A binder for the flagellar protein FliT from the Telluria group faced a mixed chemical problem. The site was largely helical, with aliphatic and aromatic side chains interspersed among acidic and basic ones, so a partner had to cover greasy surface without stranding the nearby charges. The structures described here were models of the complex, and every binding outcome was predicted from them rather than measured.

Target sequence: MMNHQEVLAVYATMADLTEQMVLAAQRSDWDQLVLLEQACAAHVQTLREQDTGTPMRGPQRERKIELIRQMLNADRQIRDLTMPWMAQLSKLINATGTERRVLNAYGSV

Starting binder: QRRRRREELRERLIRRMERQMEEFMEEMEELIEEEEEDDDGDELASLFRRLIRKLMNAFRAFFRFKLLLVRLVASSDSFDEEEIELLLAQ

Predicted complex (target, then binder):
């Protein structure tokens, strides 16, 4: 079972992983982004299994909230970085089914 | 009481969102496979489709990450319902 300092350490590790996810998205390293998400999911599972759920108060609570907000900010950055790729993928998928039309969509400038 | 019921409803919403995302990804995979069948033997198109599948896997991972954050925020008692709903709206 985890005390509050151990719980905060897990949150800090997750926040660091999400900053690494931002870097992966910036570099278009999609395989790395997948691995980092899996690492975050494992840490969330650890919290679900081992965190007693005892409320944090004072500075520890403030630190937890700060770490969660850092992760939410990273989420927003990753979304902004991936949104243009999603838009391009949607255009490609909606193009009609020949390779000429797919190639024309990308080369029409 | 009502807090517990709200948490159960939130979890059901999250699972519904996961199913919808998986359905979307399956539909996209099917469309890519249909293009592959129409475009036999083109190595450039094949390489491009492999890149697209990596991108789709990254989208799936990012969506799962967003849902992990929603669960984390909802369980913390440190955020109000407005903040949680903003996360779900993204």
């Amino acid at each position: 079972m985890m005390n509050h300092q151990e719980v905060l350490a897990v949150y800090a590790t997750m926040a660091d992983l999400t900053e690494q996810m931002v870097l992966a998205a910036q570099r278009s390293d999609w395989d790395q982004l997948v691995l980092l998400e899996q690492a975050c999911a494992a840490h969330v599972q650890t919290l679900r299994e081992q965190d007693t759920g005892t409320p944090m108060r004072g500075p520890q609570r403030e630190r937890k909230i700060e770490l969660i907000r850092q992760m939410l900010n990273a989420d927003r950055q990753i979304r902004d970085l991936t949104m243009p790729w999603m838009a391009q993928l949607s255009k490609l998928i909606n193009a009609t089914g020949t390779e000429r039309r797919v190639l024309n969509a990308y080369g029409s400038v | 009481q009502r807090r517990r019921r709200r948490e159960e409803l939130r979890e059901r919403l999250i699972r519904r969102m996961e199913r919808q995302m998986e359905e979307f990804m399956e539909e996209m995979e099917e469309l890519i496979e249909e293009e592959e069948e129409d475009d036999d033997g083109d190595e450039l198109a094949s390489l491009f489709r492999r890149l697209i599948r990596k991108l789709m896997n990254a989208f799936r991972a990012f969506f799962r990450f967003k849902l992990l954050l929603v669960r984390l925020v909802a369980s913390s008692d440190s955020f109000d319902e407005e903040e949680i709903e903003l996360l779900l709206a993204q």

The binder began with its second helix lying along FliT, flanked by contacts from its first helix, a loop and its third helix. Each round altered the reference, meaning the best design so far, which was initially this starting sequence.

The first round, Phe48His, left predicted binding about the same. On the binder's second helix, the phenyl ring had rested against FliT's Leu92, whereas the more polar histidine found no lasting partner. That hydrophobic contact appeared dispensable.

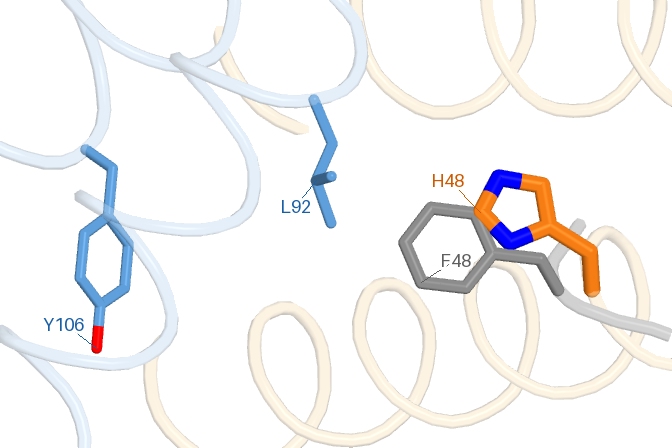
Phe48His near FliT's Leu92 and Tyr106, with the old side chain gray, the new one orange and target residues blue. Each close-up shows one of several predicted models, with close polar atoms joined by dashes; a bond that most other predictions lack is treated as absent in the text.

Lys54Asp, Leu72Glu and Phe79His together were predicted to diminish binding greatly, and the variant could not be placed reliably. In the reference, Lys54 paired with FliT's Asp31, Leu72 met its Tyr11, and the loop residue Phe79 covered its Ile65, Ile68 and Arg69. Charge repulsion at 54 or a carboxylate in nonpolar surroundings at 72 could have been responsible, but neither was tested alone.

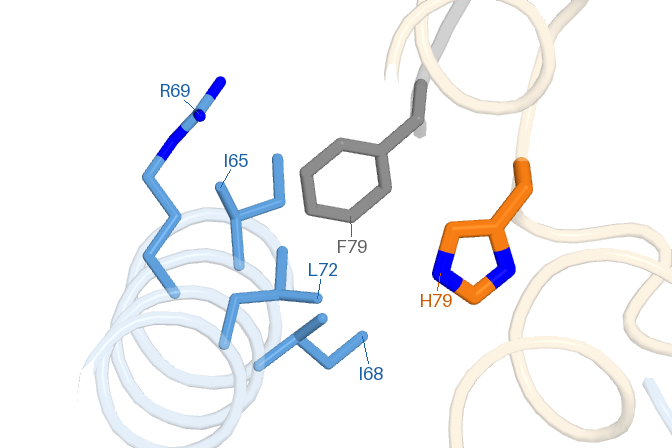
Phe79His, overlaid on the earlier pose, with FliT's Ile65, Ile68, Arg69 and Leu72.

With Phe79Asn alone, predicted affinity hardly moved. The small amide gave up the ring's contacts and only grazed FliT's Arg61, suggesting that this loop did not need an aromatic anchor.

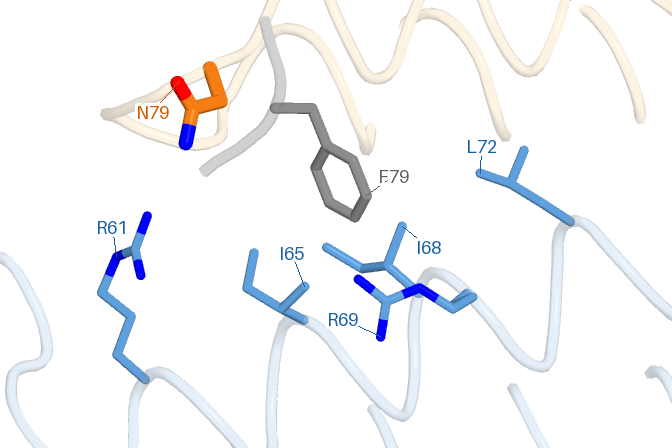
Phe79Asn with FliT's Arg61, Ile65, Ile68, Arg69 and Leu72.

Glu35Thr, Val73Leu and Phe79Gln were expected to give a comparable binder. Position 35, on the first helix, stayed clear of the target, while position 73 exchanged FliT's Leu72 for Ile68. Gln79 merely brushed the target's Arg61, which now formed a possibly compensating salt bridge with the binder's Asp80.

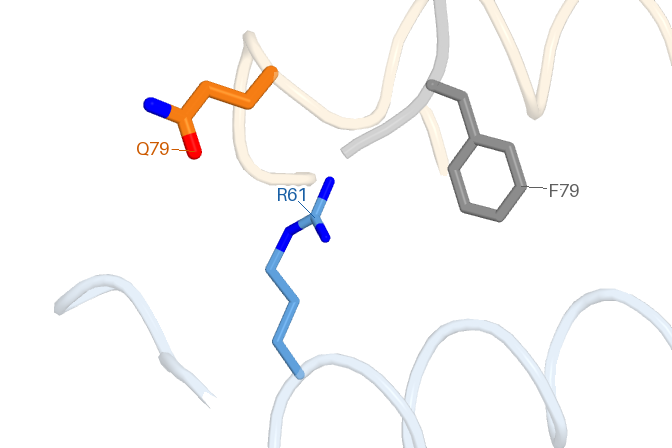
Phe79Gln beside FliT's Arg61, with the old binder overlaid on the new pose.

Ser78Gln made no appreciable difference to predicted binding. The longer loop residue kept FliT's Ile65 and reached Arg61, although the binder's Val73 lost the target's Leu72.

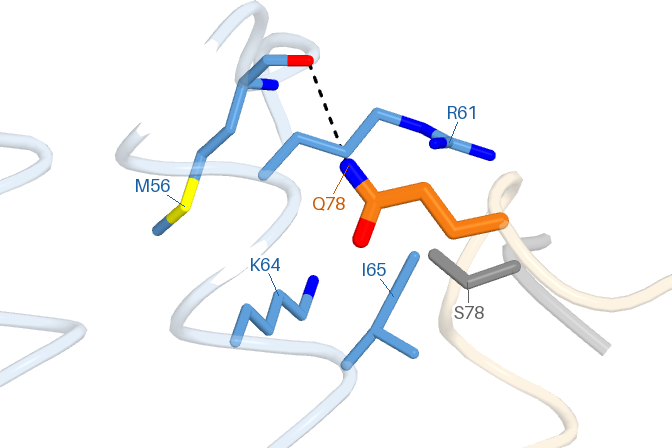
Ser78Gln among FliT's Met56, Arg61, Lys64 and Ile65.

Predicted affinity also held level with Asp39Asn. This loop position had no persistent target contact in either form, so removing its charge broke no pairing with FliT.

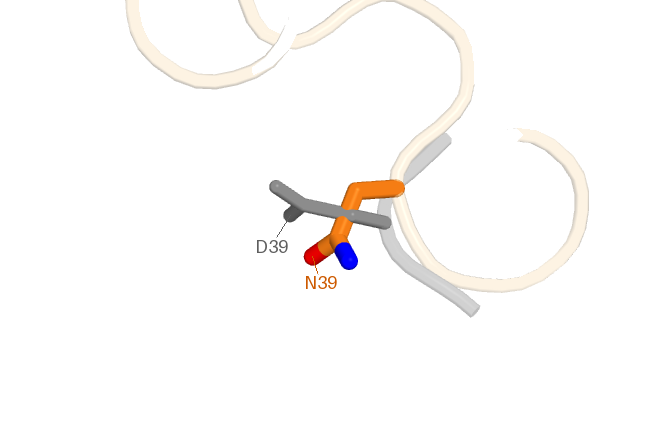
Asp39Asn, with the old binder overlaid on the new pose and no target residue near enough to draw.

The next round combined Ile32Leu, Asp39Ser and Glu83Arg, with little effect on expected affinity. Positions 32 and 39 remained off the interface. On the third helix, charge reversal at 83 removed a salt bridge to FliT's Arg69 and left a glancing contact with its Leu72. New contacts elsewhere may have offset the loss.

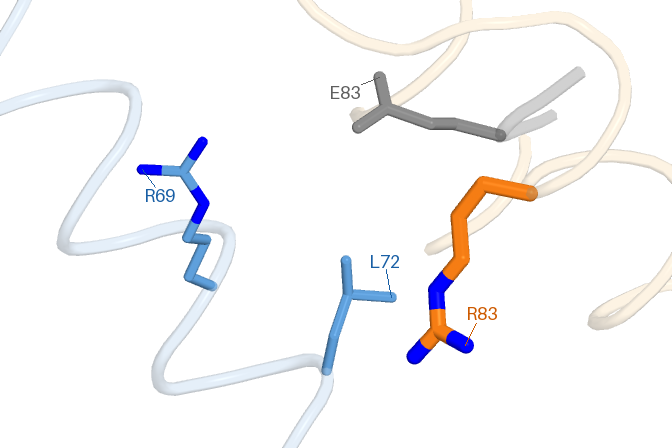
Glu83Arg near FliT's Arg69 and Leu72.

Asn57Leu was predicted neither to boost nor to diminish binding. Both side chains only skimmed FliT's Val34 from the second helix, so the leucine probably had little surface to bury.

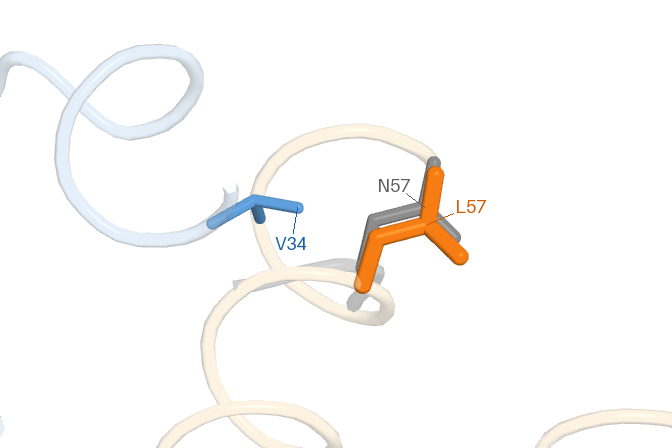
Asn57Leu beside FliT's Val34.

For Asp39Ser with Phe79Met, predicted binding was again similar. Ser39 stayed away from the target, and the flexible, nonpolar methionine preserved contact with FliT's Ile65 and Ile68 while releasing Arg69.

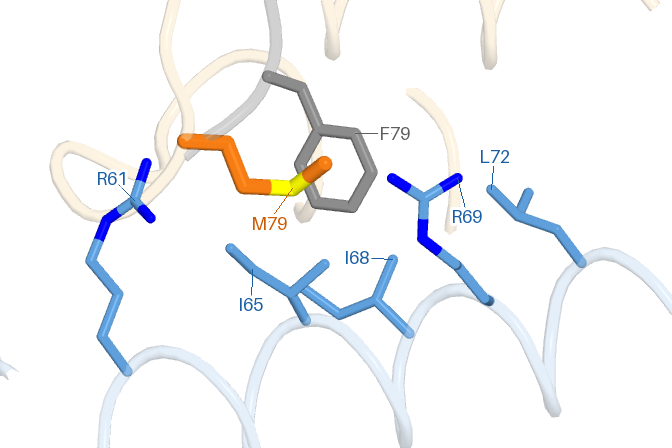
Phe79Met with FliT's Arg61, Ile65, Ile68, Arg69 and Leu72.

Phe48Met and Gln90Arg left expected affinity essentially unchanged. Methionine took over the contact with FliT's Leu92. At the binder's C-terminus, a faint contact with the target's Arg79 became a backbone hydrogen bond, but the new positive charge sat near the target's Arg76. None of the substitutions so far had been retained.

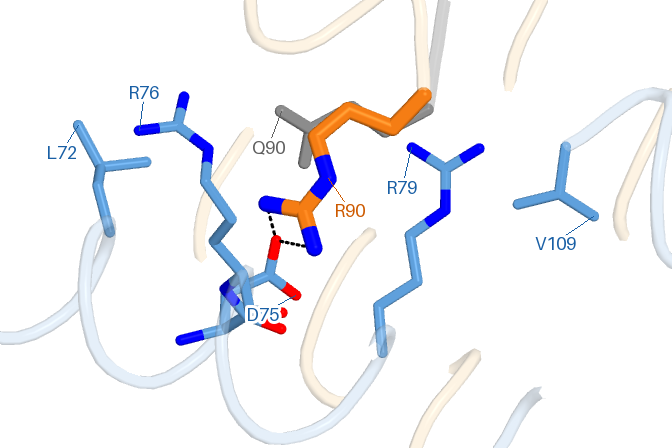
Gln90Arg near FliT's Asp75, Arg76 and Arg79.

Arg71Trp was predicted to boost binding. The arginine, late in the second helix, had lacked a stable partner, whereas the indole lay against FliT's Val44, Leu47 and Arg48. The binder's neighboring Leu68 also gained the target's Cys40, and its Leu72 gained Met14 and Met71. A broad ring covering unused nonpolar surface was the likely explanation, and this variant became the reference.

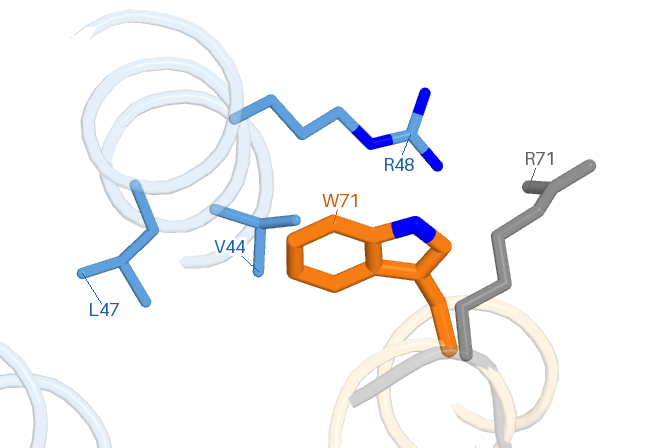
Arg71Trp with FliT's Val44, Leu47 and Arg48.

Against that reference, Leu31Arg with Phe59Leu gave about the same predicted affinity. On the first helix, Arg31 kept FliT's Ile93 but lost Thr96. On the second, Leu59 kept the target's Met86 and traded Trp85 for Thr82, suggesting that a smaller hydrocarbon could serve there.

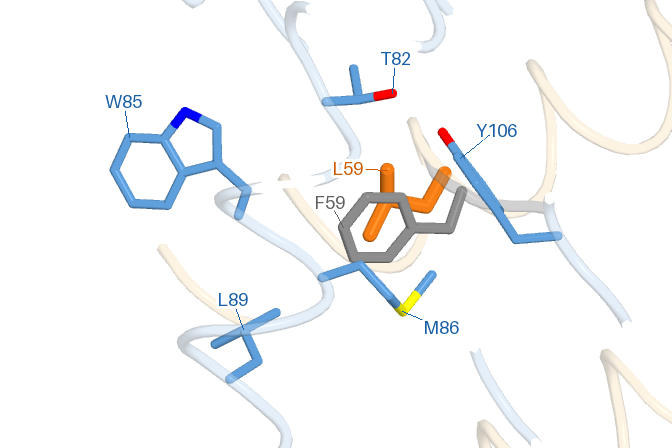
Phe59Leu with FliT's Thr82, Trp85, Met86 and Leu89.

Phe65Leu, Leu72Val and Gln90Asp were likewise expected to leave affinity much as it was. Leu65 retained FliT's Met21 but lost Thr18 and Asp75, while Val72 kept Tyr11 and exchanged Met14 and Met71 for Ile68. Both smaller residues remained hydrophobic, which may have sufficed. The backbone hydrogen bond between position 90 and the target's Arg79 survived.

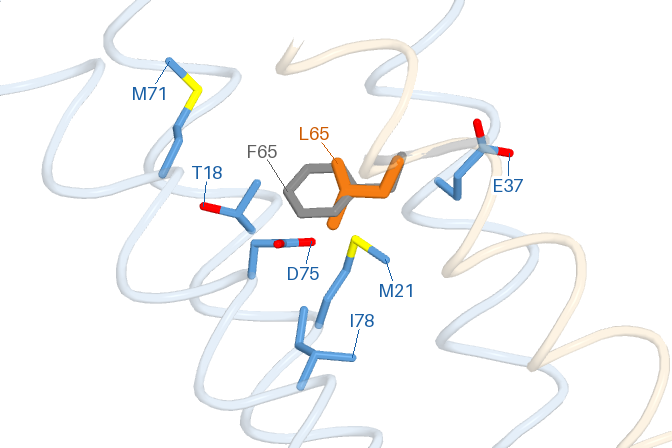
Phe65Leu near FliT's Thr18, Met21 and Asp75.

Met28Trp and Ser76Arg produced no clear shift in predicted binding. The first-helix tryptophan met the same FliT residues as methionine, Leu89 and Ile93, so its bulk reached no new partner. Arg76, at the end of the second helix, replaced light contacts with the target's Lys64 and Ile68 with a hydrogen bond to its Leu47 backbone.

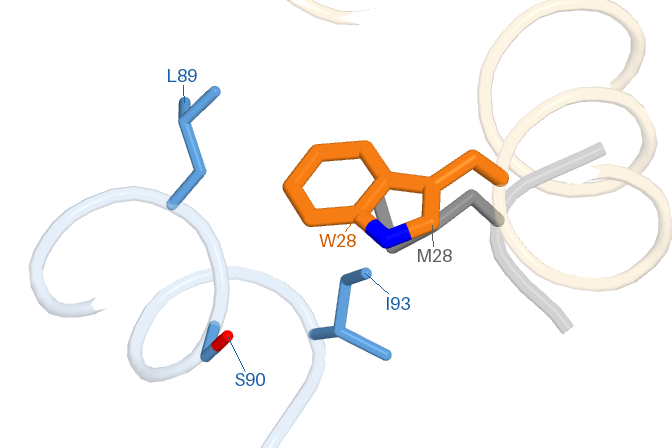
Met28Trp beside FliT's Leu89, Ser90 and Ile93.

With Glu27Lys and Leu68Asn, predicted affinity increased. Glu27, on the first helix, had been unengaged, but lysine reached FliT's Ile93, presumably through its methylenes, as the binder's Leu31 let go of it. Asn68 kept only the target's Val44, ceding Ala41 to the binder's Arg64 and Cys40 to its Phe65. This reshuffling did not clearly explain the gain or assign it to either substitution, and both were carried forward.

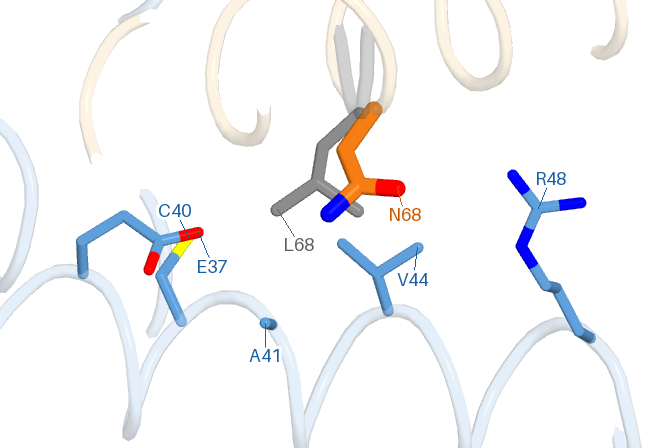
Leu68Asn with FliT's Cys40, Ala41 and Val44.

Met28Ile, Arg49Ile and Lys66Arg were expected to enhance affinity. Ile28 held FliT's Leu89 but released Ile93, position 49 stayed off the interface, and Arg66 preserved the salt bridge to the target's Asp75. Elsewhere, the binder's Leu31 and Glu35 engaged FliT's Arg100, the latter through a salt bridge, and its Phe48 reached Asn104. The benefit may therefore have been indirect, with no single substitution isolated, and all three entered the reference.

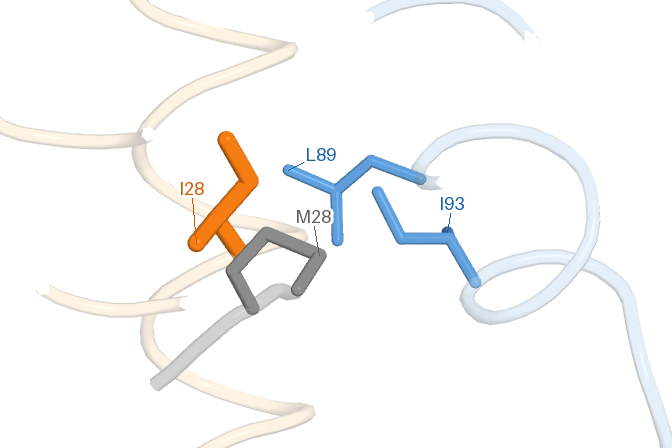
Met28Ile beside FliT's Leu89 and Ile93.

Predicted binding was far weaker with Phe59Tyr. Phenylalanine had nestled among FliT's Trp85, Met86 and Leu89, but tyrosine kept only Met86, and the binder's Glu35 lost its bridge to the target's Arg100. Since leucine had been tolerated here in an earlier combination, the added hydroxyl was probably too polar or too long for this hydrophobic niche. The substitution was dropped.

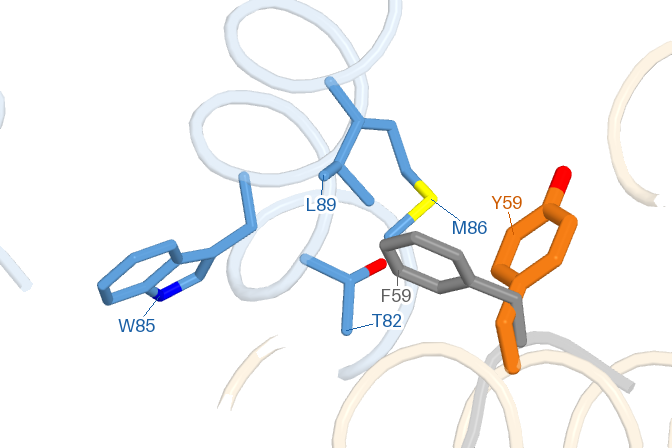
Phe59Tyr among FliT's Thr82, Trp85, Met86 and Leu89.

Phe48Met, now by itself, left predicted affinity about level and was not kept. Methionine maintained the ring's contact with FliT's Val109 but not Asn104, consistent with the earlier tolerance at this position.

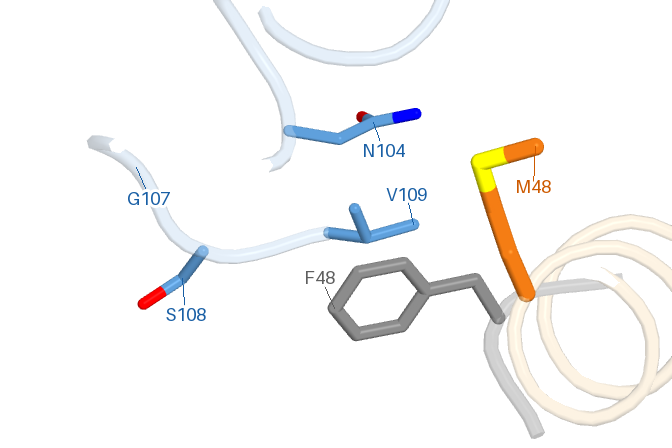
Phe48Met near FliT's Asn104, Gly107, Ser108 and Val109.

Leu31Tyr, Phe48Ser and Phe63Val were expected to make a weaker binder. Tyr31 moved from FliT's Arg100 to Leu92 and Ile93, Ser48 lost the target's Asn104 and Val109, and Val63, on the second helix, no longer reached its Met86. Reduced nonpolar coverage was a plausible cause, though the substitutions could not be separated, and the reference stood.

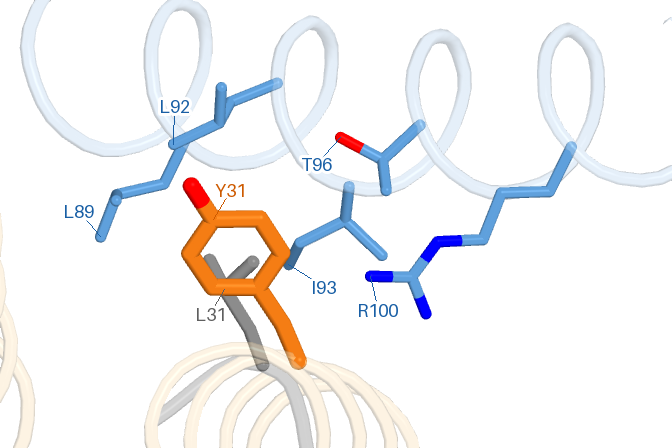
Leu31Tyr with FliT's Leu92, Ile93 and Arg100.

The best design overall carried Glu27Lys, Met28Ile, Arg49Ile, Lys66Arg, Leu68Asn and Arg71Trp. Its predicted binding was far stronger than that of the starting design, and its interface was modeled with confidence.

Final binder: QRRRRREELRERLIRRMERQMEEFMEKIEELIEEEEEDDDGDELASLFIRLIRKLMNAFRAFFRFRLNLVWLVASSDSFDEEEIELLLAQ

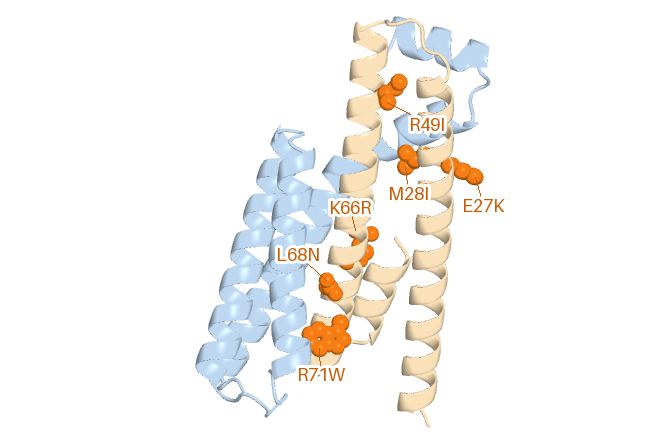
The final complex, with FliT pale blue, the binder pale orange and side chains differing from the start as orange spheres.

Taken together, the predictions favored a long hydrophobic face on the binder's second helix. The clearest preferences were tryptophan at 71, over FliT's Val44, Leu47 and Arg48, and a hydroxyl-free hydrophobe at 59, against its Trp85, Met86 and Leu89. Nonpolar residues at 65 and 72 suited the surface around the target's Met21 and Tyr11, though smaller ones were tolerated. The binder's Leu55, Phe62 and Leu69 also carried the interface but were never varied.

Complementary charges lined that face in the best model: the binder's Lys54, Arg64 and Arg66 met FliT's Asp31, Glu37 and Asp75, while its Glu34, Glu35 and Asp38 met the target's Arg100 and Arg101. Lys27 and Asn68 were favored only as a pair, and Ile28, Ile49 and Arg66 only as a group. Binder positions 39, 78, 79 and 90 appeared permissive. The predictions argued against tyrosine at 59 and, less specifically, against the combinations that put acids at 54 and 72 or shrank both aromatic residues at 48 and 63.